The target was the DUF1659 domain-containing protein from Bacillus coahuilensis.

Target sequence: MAQVNLKESKLRLEYGGEINEKGVQKIIAKTYGNIRLNASADDLHVVAQAIASLSSRPLLNVEKSDNFDIL

Starting minibinder sequence: DEDEEDEFLEILKKILKKIKKKEKKKKKKKKKKKKKGKKDLKSMIRSIKKASKLTKQYFGPEEQKKAAEEILELMEE

All structures and binding effects were computed, not measured.

The first mutant combined binder mutations L54I, Y58I, F59V and M75V, and was inferior by the score to the starting design, which remained the baseline. Two aromatic rings gave way to branched aliphatic side chains, but neither design could be placed reliably on the target, so contacts offered no explanation.

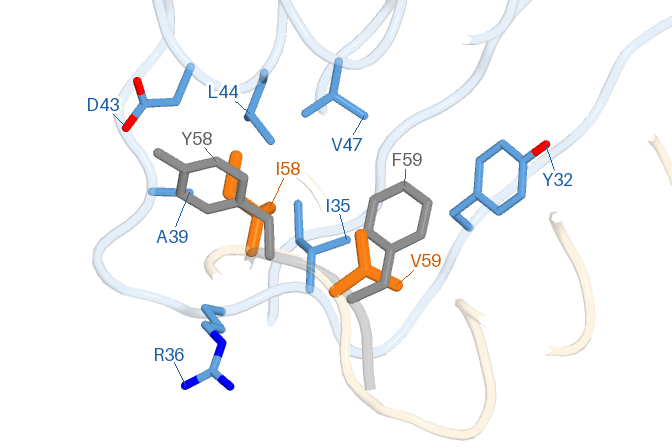
Binder Y58I and F59V (old side chains gray, new orange) with target Y32, I35, R36, A39, D43, L44 and V47 (blue). These views use one predicted model apiece and draw its polar contacts as dashes; the text follows the consensus of the predictions, so the two can differ.

K50L in helix 2, with F59I in the following loop, had a negative predicted effect. The pair removed a charge and an aromatic ring, and the binding mode remained uncertain.

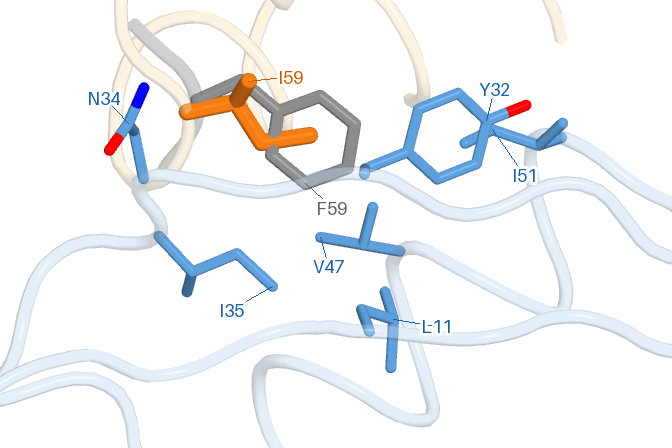
Binder F59I with target L11, Y32, N34, I35, V47 and I51.

E70D in helix 3 made the design more likely to bind, by the model, and became the baseline. A well-defined complex emerged, in which binder D70 formed a salt bridge with target K30 and a hydrogen bond to target Y32. Aspartate keeps the charge of glutamate with one fewer methylene, so its shorter reach probably suited these partners.

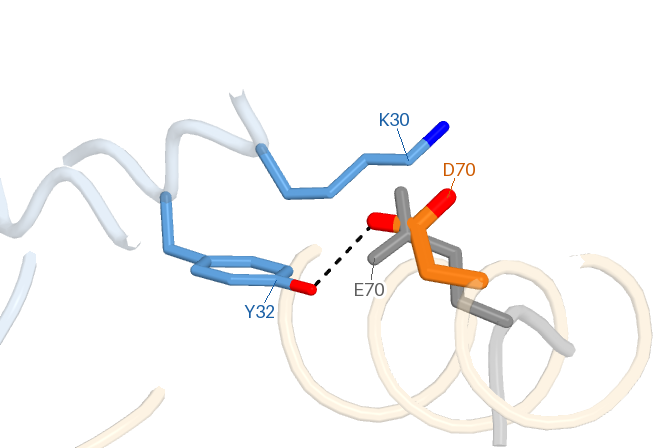
Binder E70D with target K30 and Y32.

For D70K with L74K, the predicted effect was strongly negative, and the defined binding mode was lost. Lysine at binder position 70 would face a like charge in target K30, while at 74 it replaced a leucine lying against target Y15 and S55. Either mutation could have been responsible.

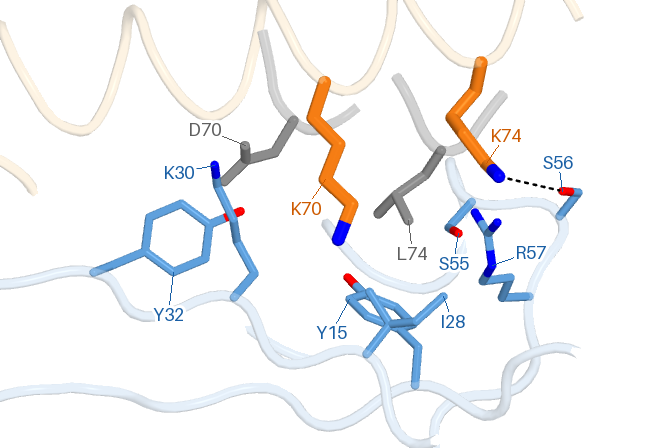
Binder L74K and D70K with target Y15, I28, K30, Y32, S55, S56 and R57.

E63Q with M75L, both in helix 3, was about level by the score and was not kept. Binder Q63 stayed against target Y32 and G33 and added a hydrogen bond to the G33 backbone. Binder L75 rested on target S55, whereas methionine had grazed target L54. These contacts brought no evident net benefit.

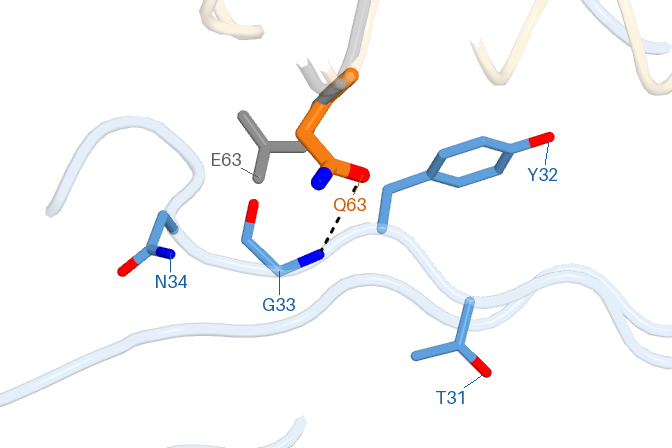
Binder E63Q with target T31, Y32, G33 and N34.

The mutant carrying K33S, S47N, E63Q and E77N was superior by the score, and all four mutations entered the baseline. In helix 2, N47 hydrogen-bonded to target S53, which the shorter serine had only brushed, and binder Q63 again bonded to the target G33 backbone. Binder S33 and N77 made little or no contact. Since E63Q had appeared in a neutral pair, S47N was a plausible contributor, though it was not tested alone.

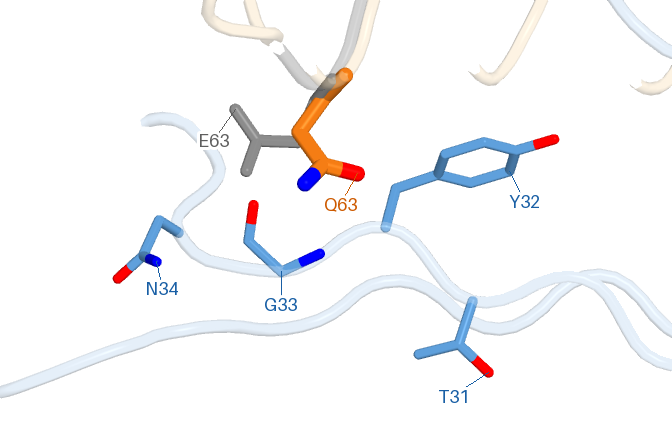
Binder E63Q with target T31, Y32, G33 and N34.

With N47Q and K66E, the design was less likely to bind, by the model. The longer amide at position 47 lost the hydrogen bond to target S53, and binder M44 lost its contact with target L54. Binder E66 still lay against target Y32, although its reversed charge may also have mattered.

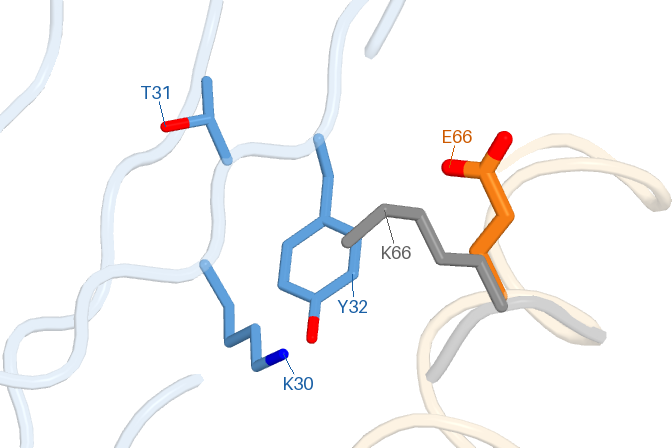
Binder K66E with target K30, T31 and Y32.

Together, L12V, A51E, L54F and E73R were far inferior by the score, leaving no reliable complex. In the baseline, binder L12 and A51 touched target L54, binder L54 covered target V46 and V47, and binder E73 paired with target K30. Possible causes included a carboxylate against a nonpolar surface, altered hydrophobic fit and the loss of a salt bridge.

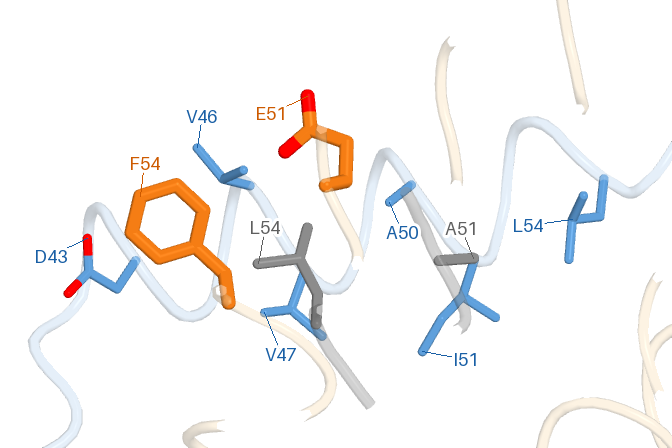
Binder L54F and A51E with target D43, V46, V47, A50, I51 and L54.

A51R, Q57F and Y58F, all in helix 2, had a large negative predicted effect, and the binder's placement became uncertain. Arginine would bring bulk and charge against target A50 and L54, while phenylalanine lacks the hydroxyl through which binder Y58 presumably bonded to target D43. Binder Q57 had only skimmed target R36.

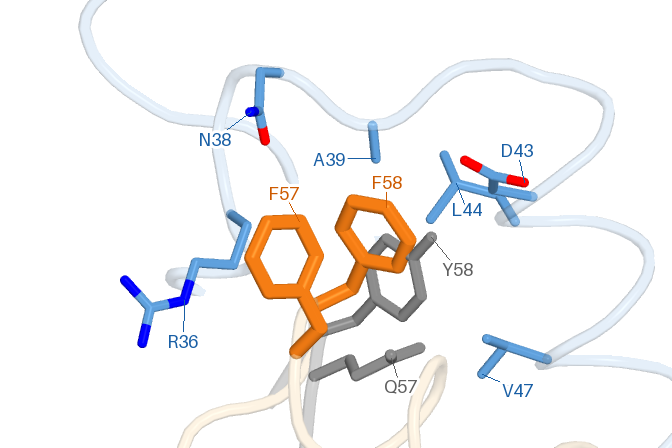
Binder Y58F and Q57F with target R36, N38, A39, D43, L44 and V47.

A51V, F59R and E73Q made binding much less likely, by the model, and no dependable pose remained. Binder F59 had nestled among target L11, Y32, I35, V47 and I51, a hydrophobic pocket probably ill suited to arginine. E73Q removed a charge paired with target K30, and A51V enlarged the side chain facing target A50 and L54.

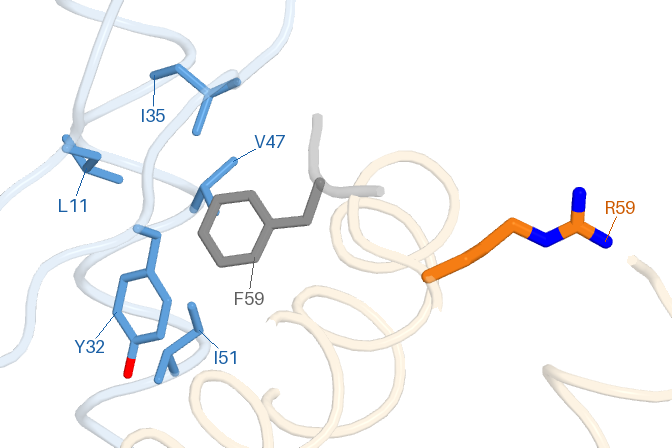
Binder F59R, laid onto the earlier design's pose, with target L11, Y32, I35, V47 and I51.

The predicted effect of K50Y with Y58W was roughly neutral, so the baseline stood. Binder Y50 lay more fully against target A50 and V46 than lysine had. Binder W58 kept the backbone hydrogen bond with target R36 and reached target N38, but lost the bond to target D43 and the contact with target V47. Gains and losses may have cancelled.

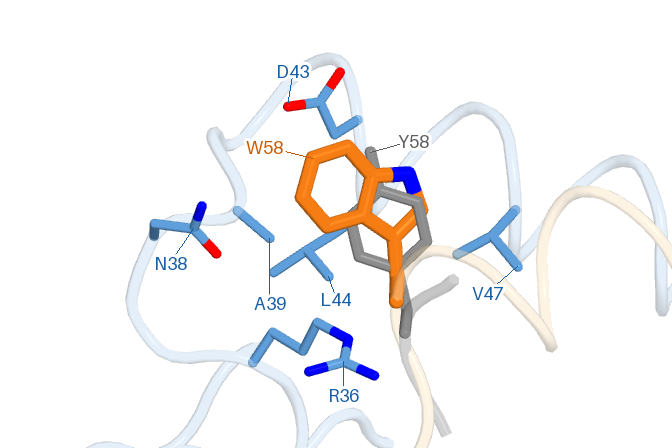
Binder Y58W with target R36, N38, A39, D43, L44 and V47.

Q57K with N77Q left the design about as likely to bind, by the model, and was not retained. Binder K57 put a positive charge near target R36 without an evident penalty, and binder Q77, like asparagine, only grazed target R57. Both side chains appeared peripheral.

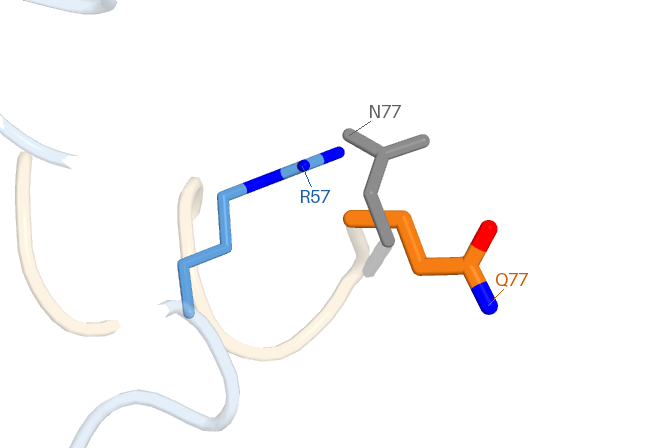
Binder N77Q with target R57.

The combination of Q57R, K66M, I71E and L74V was markedly inferior by the score and could not be placed with confidence. Binder I71 had rested on target I51 and L54, where burying a glutamate would probably be costly. Valine at 74 might also fall short of target Y15, I28 and S55. The mutations near target R36 and Y32 could not be assessed separately.

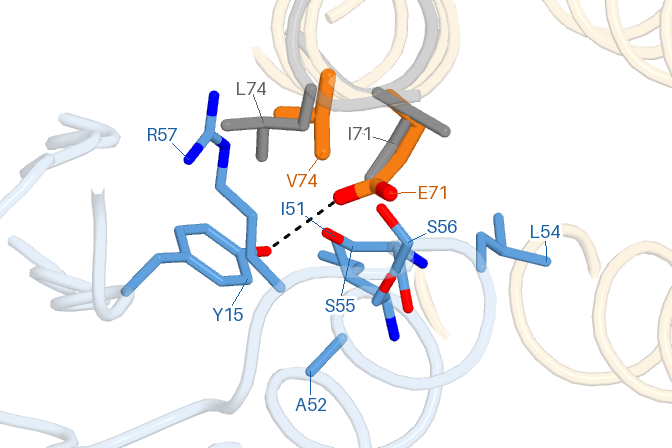
Binder L74V and I71E with target Y15, I51, A52, L54, S55, S56 and R57.

Q63K with L74F had a strongly negative predicted effect and left the binding mode unresolved. Lysine replaced the amide bonded to the target G33 backbone, and a rigid phenyl ring may have fitted poorly where leucine had met target Y15, I28 and S55.

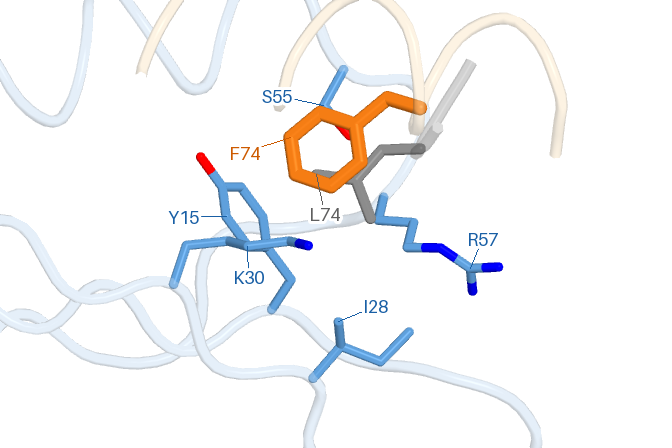
Binder L74F with target Y15, I28, K30, S55 and R57.

For A51V with E76D, the predicted effect was positive, and both were carried forward. Binder V51 contacted target A50 and I51, where alanine had met target A50 and L54. Binder N47 and K50 gained contacts on the same target helix, and binder L74 formed a backbone hydrogen bond with target S56. Position 76 made no persistent contact, so fuller hydrophobic packing by valine seemed the likelier cause. This also pointed to F59R or E73Q as the liability in the earlier mutant containing A51V.

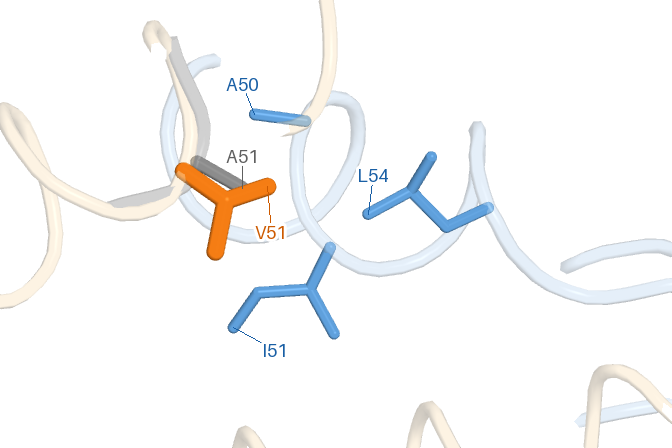
Binder A51V with target A50, I51 and L54.

K20V in helix 1 and S52A in helix 2 gave a mutant that was superior by the score and became the baseline. Neither position engaged the target before or after, and a backbone hydrogen bond to target S56 passed from binder L74 to N77. The contacts did not explain the gain, though alanine may have stabilized its helix.

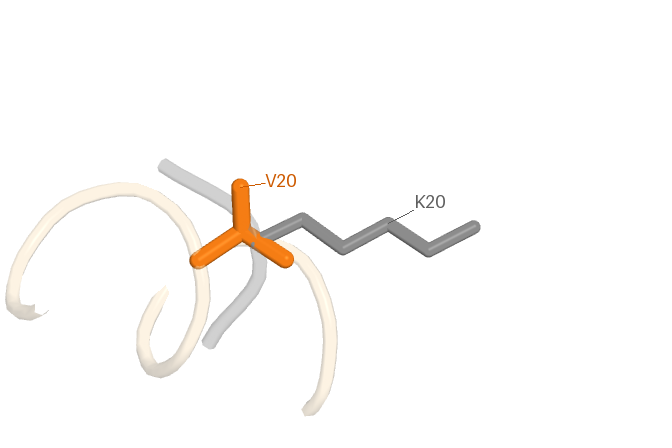
Binder K20V, with no target residue close enough to be drawn.

With I11L, I48L and T55L, binding was more likely, by the model, and all three were kept. Binder L55 contacted target I51, as threonine had, but without a polar hydroxyl, which may have better suited this hydrophobic surface. Binder position 11 stayed off the interface, while binder L48 and N47 drew back from target L54. Binder L74 regained its backbone bond with target S56. No single mutation could be credited.

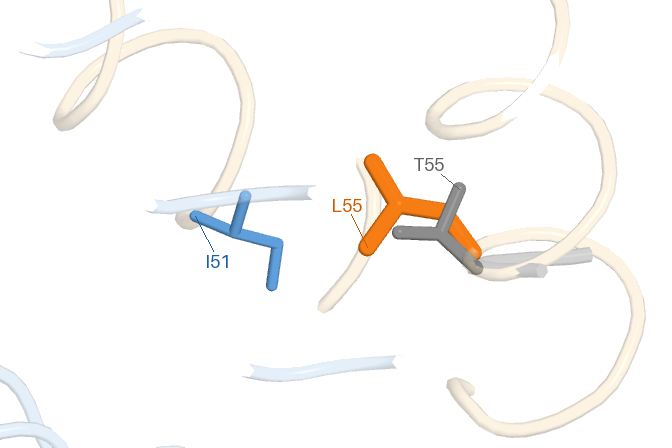
Binder T55L with target I51.

This mutant was the best overall, far superior to the starting design by the score and with a confidently predicted interface.

Final sequence: DEDEEDEFLELLKKILKKIVKKEKKKKKKKKKSKKKGKKDLKSMIRNLKKVAKLLKQYFGPEQQKKAAEDILELMDN

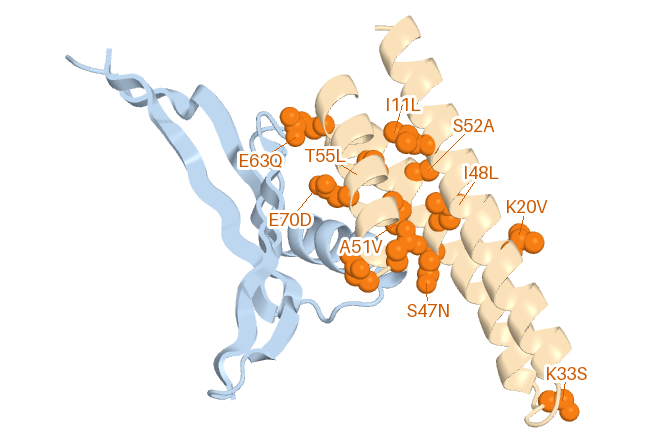
The final complex, with the target pale blue, the binder pale orange and side chains that differ from the start as orange spheres.

Overall, the predictions favored a nonpolar binder face against the target helix bearing V46, V47, A50, I51 and L54. Binder M44, V51, L54, L55 and I71 supplied it, with the aromatic F59 in the adjoining pocket and L74 against target Y15. Binder position 58 suited an aromatic residue beside target R36 and D43. Tyrosine offered a hydrogen bond to the latter, although tryptophan was tolerated alongside K50Y.

Around this core, the predictions favored polar side chains of suitable length. Aspartate at binder position 70, facing target K30 and Y32, was the only benefit isolated by a single mutation. Binder E73 also paired with target K30, binder K66 and A67 lay against target Y32, and binder Q63 bonded to the target G33 backbone. The binder's C-terminal end made backbone hydrogen bonds with target S56. The changes to avoid, all inferred from combined mutants, were charges at binder positions 51, 59, 71 and 74, loss of the acids at 70 and 73, and a smaller or bulkier replacement for leucine at 74.